# Design review: a minibinder for a Runella HTH LytTR-type domain-containing protein

## The starting design

The starting design was a 94-residue minibinder directed at an HTH LytTR-type domain-containing protein from Runella. The structures described here, and every gain, loss or lack of change, were computed rather than measured.

Target sequence: MTMYHQLPLRTPIEVDSILYLQGDSNYTSVVFTNGQRLLLSKNIASLLTLLPETLFLRLSKTHAVNTTYLDKMHLKGYSRYAQLNTGQKFEISRRRASEMRKAKKAASFFAKTLQ

Starting binder sequence: MNKVLAQEEFEAEGKKYRVSLVKDENGNFRVLLGKFENGEFKPYAEIPLKEFGLTQNQLEKIEQSESSELLYFIKIEKIKKQVKEIIKEEAKRQ

Structure prediction before any mutation:
């Protein structure tokens, strides 16, 4: 069981060491690339406001991933997921997948590369 | 010669801009901002990656991803939002 360690967000966290976030109501597990976990008393939305917006991608109500380690995304059809270079897969909610496809259509060069 | 990985055109404060994420001939990733004057595109500024929480290493790893094109597009959309805010704040100072 991870300790109730509450990390002060003004203390430097090495952002590259964060692999993904897993939210559970008012708590979020920060999962690191080395396999360690840190449980924070912050919901995932609040935690994401303190991290670089360009680096983390919210996939659903419960998960956000560090895009540095993201290998595959499948946005289309009945199987929507993001897969990390670790092999781990995370479901992408219908709403998030739709938002990602709409945003990509705004950049005409990349509309054809969606799967 | 720069390779454009993603770019977005937008309007702010009555002027038209283009922000681009590029990889230069030396392999360096850069965020370049240009503006349009009388329909003609002109280079305007380069914004350091760190202003967006990005590093060369992160973008290099993303380049190796099967989803690199989509990921660059997602990033340029968020970069555009931040650049729009910068332009708005500068306009308030005159």
């Amino acid at each position: 069981m991870t300790m109730y360690h509450q990390l002060p967000l003004r203390t430097p966290i090495e952002v590259d060491s964060i692999l993904y976030l897993q939210g559970d109501s008012n708590y979020t597990s920060v999962v690191f690339t080395n396999g360690q976990r840190l449980l924070l008393s912050k919901n995932i939305a609040s935690l994401l406001t303190l991290l670089p917006e360009t680096l983390f991608l919210r996939l659903s109500k419960t998960h956000a991933v560090n895009t540095t380690y993201l290998d595959k995304m499948h946005l289309k059809g009945y199987s929507r997921y993001a897969q990390l270079n670790t092999g781990q897969k995370f479901e992408i909610s219908r709403r998030r997948a739709s938002e990602m496809r709409k945003a990509k259509k705004a950049a005409s060069f990349f509309a054809k590369t969606l799967q | 010669m720069n390779k454009v990985l993603a770019q977005e055109e937008f309007e702010a404060e009555g002027k038209k801009y283009r922000v681009s994420l590029v990889k230069d001939e030396n392999g360096n990733f850069r965020v370049l901002l240009g503006k349009f004057e009388n329909g003609e595109f002109k280079p305007y500024a380069e914004i350091p990656l760190k202003e967006f929480g990005l590093t060369q290493n992160q973008l290099e790893k993303i380049e190796q991803s099967e989803s690199s094109e989509l990921l660059y597009f997602i990033k340029i959309e968020k970069i555009k939002k931040q650049v729009k805010e910068i332009i708005k704040e500068e306009a308030k100072r005159q």

The binder met the target through two helices and nearby loops. Binder Phe52 and Leu54 lay beside target Thr54, while Gln58, Lys61 and Ile62 in the first helix covered target Leu55, Thr67 and Thr68. The binder loop from Ser65 to Ser67 hydrogen-bonded along the target backbone from Leu70 to Met73.

In the binder's second helix, Leu70, Leu71, Phe73 and Ile74 faced a largely nonpolar surface that included target Leu57, Leu70, Met73, Ala103 and Phe110. Binder Lys75 and Lys78 reached the backbone around target Thr54.

Each variant mutated the baseline, meaning the best design up to that point, and was compared with it.

## Gln58Asn/Phe73Ala

The Gln58Asn/Phe73Ala variant was predicted to improve binding greatly and became the baseline. In the first helix, the shorter Asn58 kept contact with target Leu55 and Thr68 but lost the glutamine's hydrogen bond to target Asp16. In the second, Phe73 had rested against target Ala103, Ala107 and Phe110, whereas Ala73 touched target Lys104.

The pose shifted, bringing binder Phe52, Ser65 and Ser67 against target Thr54, Asp71 and Lys72, respectively. Removing the bulky ring may have let the binder settle more closely, but neither mutation was tested alone.

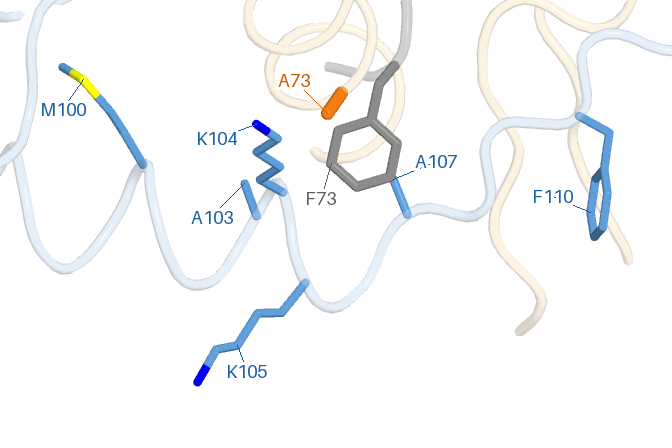
Phe73Ala near target Ala103, Lys104, Ala107 and Phe110, with the old side chain in gray, the new one in orange and target residues in blue. These views use one predicted model apiece and draw its polar contacts as dashes; only those that persist from model to model count as bonds in the text.

## Asn28Lys

Asn28Lys was predicted to be tolerated, with no real gain, and was not kept. Neither side chain at this third-strand position made steady contact with the target, so the added charge had no evident partner there. Elsewhere, binder Asn58 exchanged its packing against target Thr68 for a hydrogen bond.

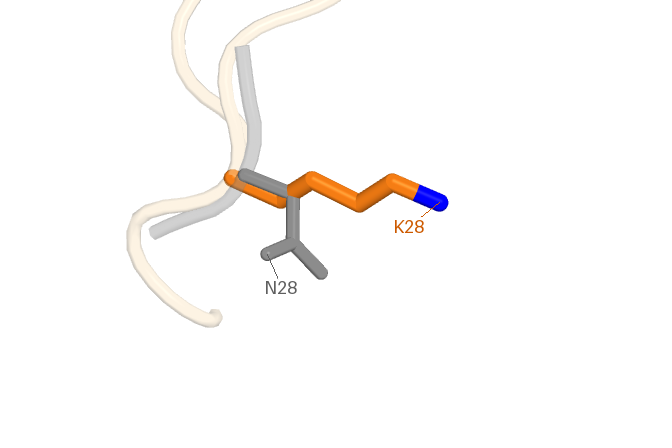
Asn28Lys, with no target residue close enough to be drawn.

## Phe41His

Predicted binding was essentially unchanged by Phe41His, and the baseline stood. This fourth-strand position had no lasting target contact with either the nonpolar ring or the more polar one, which probably explained the indifference.

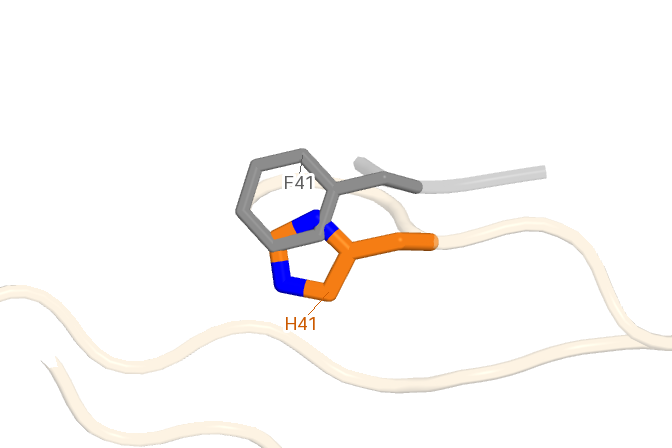
Phe41His, with no target residue near enough to show.

## Glu66Leu/Lys78Phe

Together, Glu66Leu and Lys78Phe were predicted to destabilize the complex severely, and both were dropped. Leu66 preserved the binder loop's backbone hydrogen bond with target Asp71 and its contact with target Lys72, while removing a negative charge from beside Asp71.

Phe78, in the second helix, still lay against target Glu53 and Thr54, but could not replace the lysine's hydrogen bonds to the backbone of target Glu53 and Phe56. Binder Glu77 also lost contact with target Ala103. Two hydrophobic side chains may have been a poor match for these polar surroundings, although the damage could not be assigned to either one.

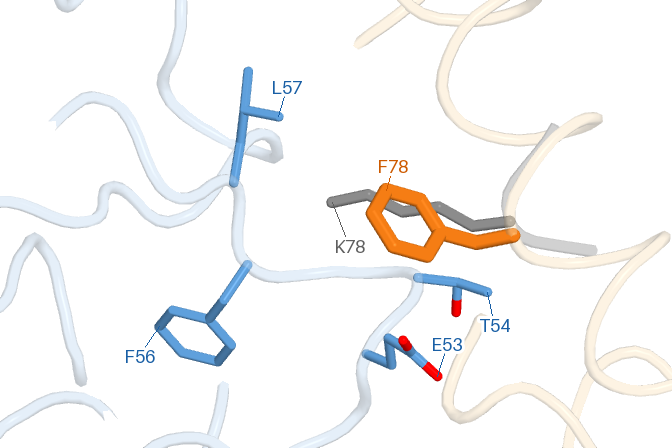
Lys78Phe beside target Glu53, Thr54, Phe56 and Leu57.

## Phe52Leu

Phe52Leu was expected to neither help nor hurt and was set aside. This binder loop residue stopped packing against target Thr54 but kept its backbone hydrogen bond to it. The ring therefore seemed to add little, and a main-chain bond is available to leucine just as it is to phenylalanine.

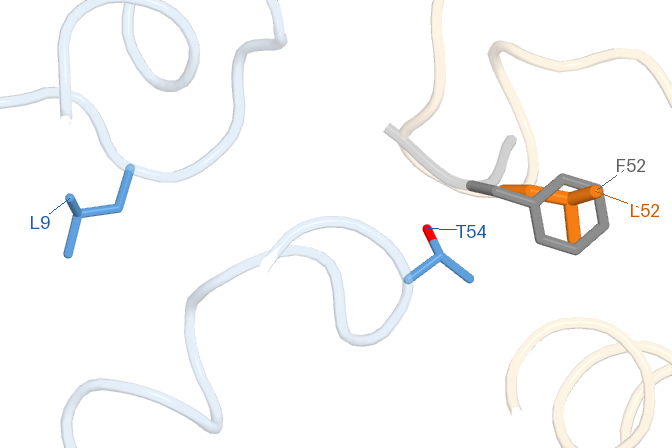
Phe52Leu near target Leu9 and Thr54.

## Ile86Met

With Ile86Met, the predicted stability of the complex stayed about the same, so the isoleucine remained. The position lay far along the second helix, where neither the branched side chain nor the more flexible methionine engaged the target consistently.

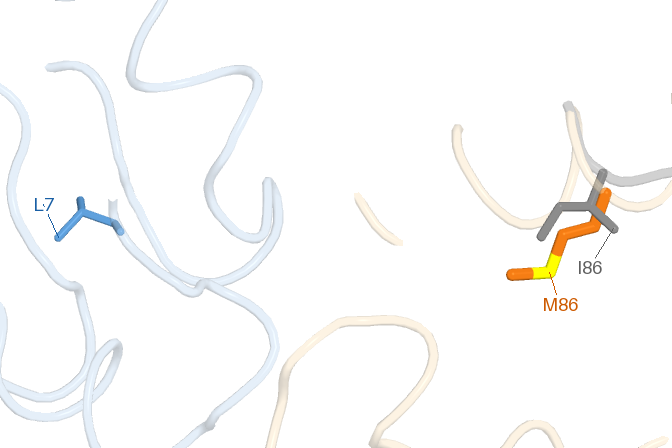
Ile86Met with target Leu7.

## Ala45Lys

Ala45Lys was predicted to be advantageous and joined the baseline. Neither alanine nor lysine at this fourth-strand position held a steady contact with the target. Binder Asn58 switched from packing against target Thr68 to hydrogen bonding with it, but the same switch had appeared in variants that brought no benefit. The contacts thus left the gain unexplained.

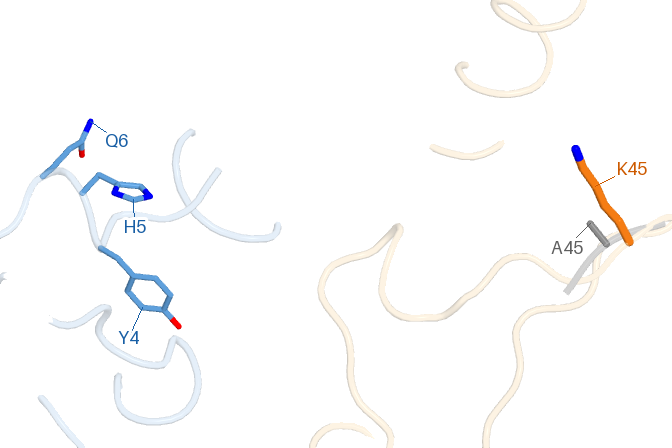
Ala45Lys with target Tyr4, His5 and Gln6.

## Leu70Glu

The Leu70Glu variant was predicted to bind about as well as the baseline and was not adopted. Binder Leu70, in the second helix, had nestled among target Met73, Leu75, Met100 and Lys104. Glutamate gave up the nonpolar partners but stayed against Lys104 and formed a salt bridge with it. The new charge pair plausibly offset the lost hydrophobic contact.

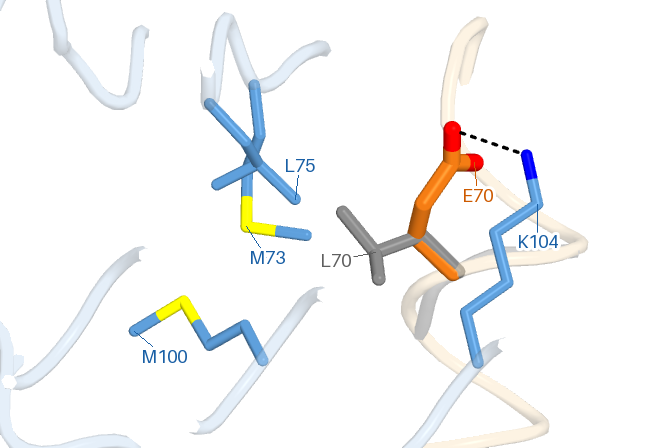
Leu70Glu among target Met73, Leu75, Met100 and Lys104.

## Val4Ile/Lys61His

Val4Ile/Lys61His was predicted to impair binding sharply and was rejected. Val4, in the binder's first strand, had touched target Phe110 and shared a backbone hydrogen bond with it, whereas Ile4 had no steady contact. In the first helix, Lys61 had lain against target Thr68, but His61 only grazed target Asp71.

The binder adopted a different pose, so these losses could have been either causes or consequences of the move. This variant alone could not separate the two mutations.

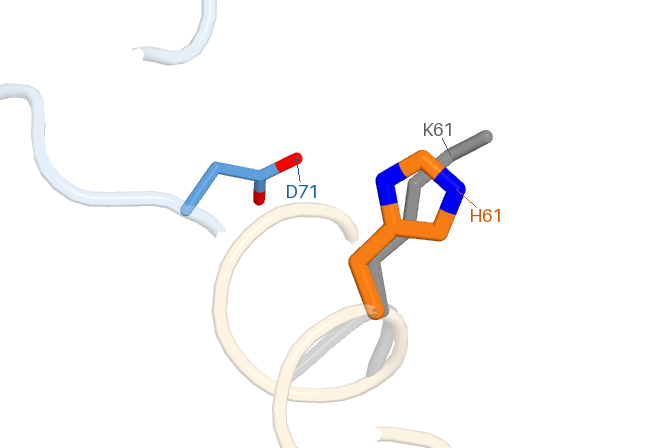
Lys61His near target Asp71, with the old binder laid onto the new pose.

## Leu71Phe/Glu77Arg

The second-helix pair Leu71Phe/Glu77Arg was expected to hurt and was not carried forward. Binder Leu71 had fitted against target Thr67, Leu70 and Met73. The larger phenylalanine left Thr67 and spread along the target from Leu70 to Met73. Arg77 reversed the charge at its position but, like glutamate, touched target Ala103.

Nearby, binder Ile62 lost target Thr67, and binder Ser65 lost both its hydrogen bond to the backbone of target Leu70 and its packing against target Asp71. The ring may have crowded this part of the interface, though the charge reversal could also have contributed.

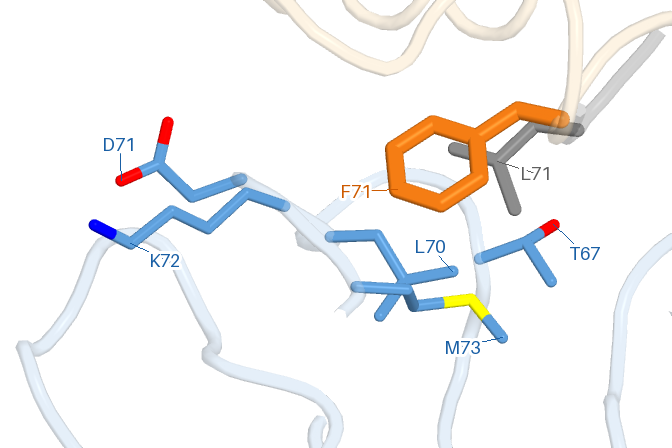
Leu71Phe against target Thr67, Leu70, Asp71, Lys72 and Met73.

## Asn2Gln

No appreciable change in binding was predicted for Asn2Gln, which left the baseline in place. Asn2, in the binder's N-terminal loop, had only brushed target Lys112, and the longer glutamine found no steady partner. So faint a contact probably had little to contribute.

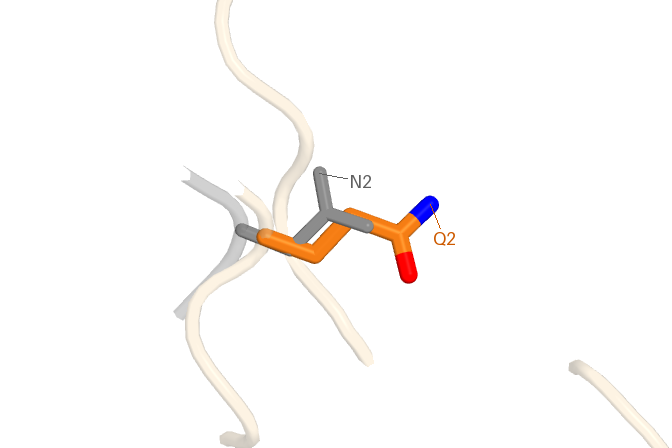
Asn2Gln, with no target residue within drawing range.

## Lys75Ile

Lys75Ile was predicted to stabilize the complex and was carried into the baseline. The lysine, in the second helix, had hydrogen-bonded to target Thr67 and the backbone of target Thr54. Isoleucine made neither bond and only skimmed Thr54. Binder Leu71 also lost contact with target Met73, and binder Glu66 came close to the like charge of target Asp71.

These changes did not account for an improvement. One possibility was that the lysine's bonds had not repaid the cost of partly removing its charge from water.

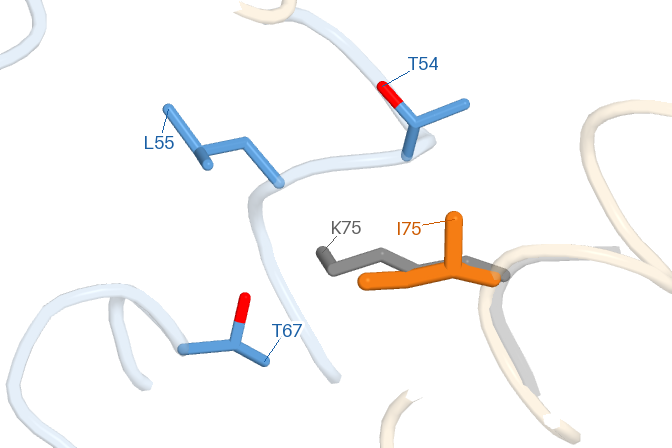
Lys75Ile near target Thr54, Leu55 and Thr67.

## Leu32Met

Leu32Met was predicted to be neutral and was not retained. It exchanged one hydrophobic side chain for another of similar size in the third strand, and neither had a persistent contact with the target.

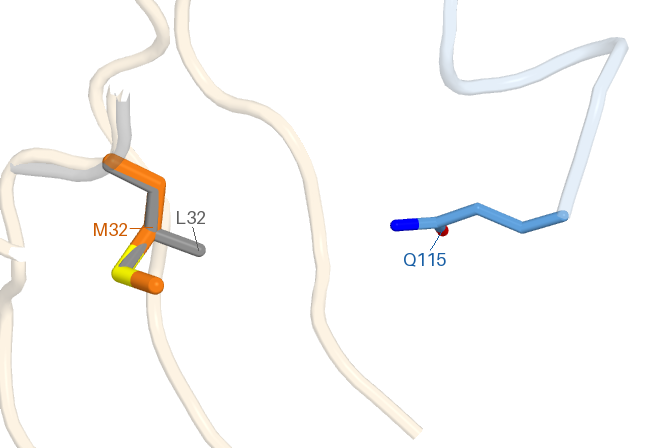
Leu32Met with target Gln115.

## Val4Ile

On its own, Val4Ile was predicted to be tolerated without benefit, and valine stayed. In this baseline, binder Val4 shared a backbone hydrogen bond with target Phe110 and touched target Leu114. Isoleucine held neither contact, suggesting that both were dispensable. The result also pointed to Lys61His, or the combination, as the source of the earlier large loss, although the baseline had changed in between.

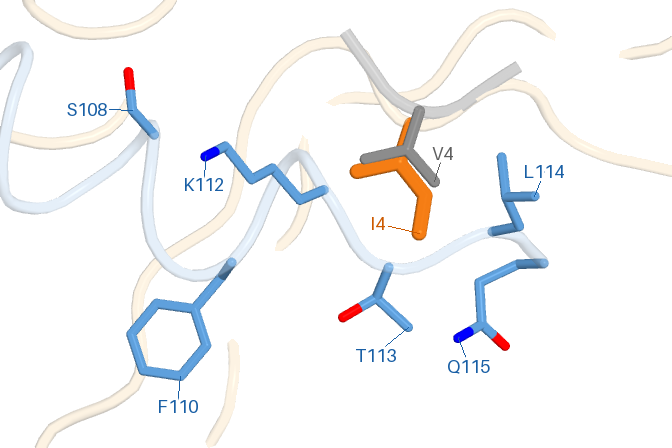
Val4Ile near target Ser108, Phe110, Lys112, Thr113, Leu114 and Gln115.

## Asn2Met

Asn2Met made little difference to predicted binding and was passed over. Binder Asn2 now lightly touched target Thr113 and Leu114, and methionine extended that glancing contact to target Lys112. As with glutamine, the position seemed too peripheral for its side chain to matter.

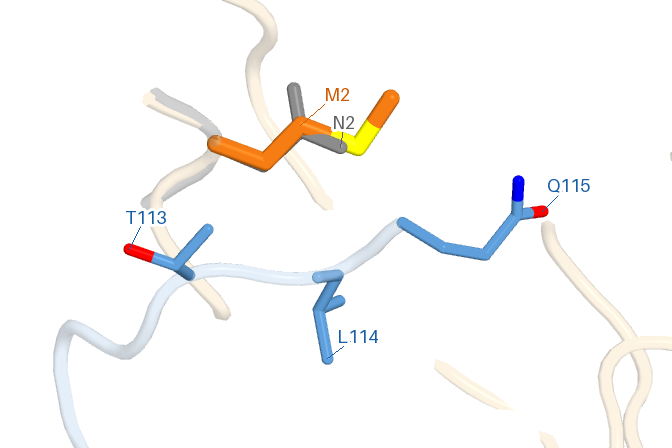
Asn2Met beside target Thr113, Leu114 and Gln115.

## Ile74Leu

The complex was predicted to be about equally stable with Ile74Leu, so the baseline was kept. Both isomers reached from the second helix to target Leu57 and Met100, consistent with a patch that accepts either aliphatic shape.

Binder Glu77 lost target Ala103, and binder Lys78 lost its hydrogen bonds to the backbone of target Glu53 and Phe56. The same contacts had disappeared in Glu66Leu/Lys78Phe, so their loss alone was unlikely to explain that variant's steep decline.

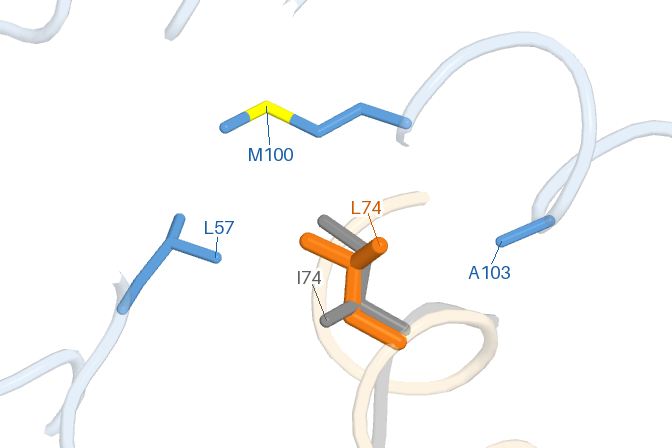
Ile74Leu near target Leu57, Met100 and Ala103.

## The final design

The best design overall carried Ala45Lys/Gln58Asn/Phe73Ala/Lys75Ile and was predicted to bind far better than the start, with a confidently modelled interface.

Final binder sequence: MNKVLAQEEFEAEGKKYRVSLVKDENGNFRVLLGKFENGEFKPYKEIPLKEFGLTQNNLEKIEQSESSELLYAIIIEKIKKQVKEIIKEEAKRQ

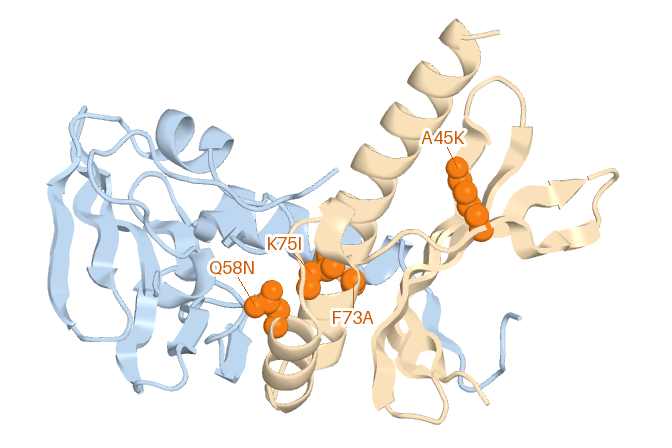
The whole final complex, with the target in pale blue, the binder in pale orange and side chains that differ from the start as orange spheres.

## What the target wants from a binder

The predictions favored aliphatic side chains along the binder's second helix, with leucine at position 71 against target Thr67 and Leu70, and isoleucine or leucine at 74 against target Leu57 and Met100. Binder position 70 accepted either leucine for the hydrophobic patch or glutamate for target Lys104. Isoleucine was preferred to lysine at binder position 75, and lysine to alanine at 45, both for uncertain reasons.

The largest gain came jointly from a small Ala73 and a short, polar Asn58 on the binder. In the final model, Ala73 touched target Lys104 and Phe109, and Asn58 hydrogen-bonded to target Asp16 and Thr68. The binder's Ser65 to Ser67 loop ran along the target backbone from Leu70 to Met73, with binder Lys61 against target Thr68 and binder Lys78 beside target Glu53.

The predictions argued against Glu66Leu/Lys78Phe, Leu71Phe/Glu77Arg and Val4Ile/Lys61His. That makes aromatic rings at binder positions 61, 71 and 78 suspect, though none was tested alone. The substitutions tried at binder positions 2, 28, 32, 41, 52 and 86 offered no predicted advantage.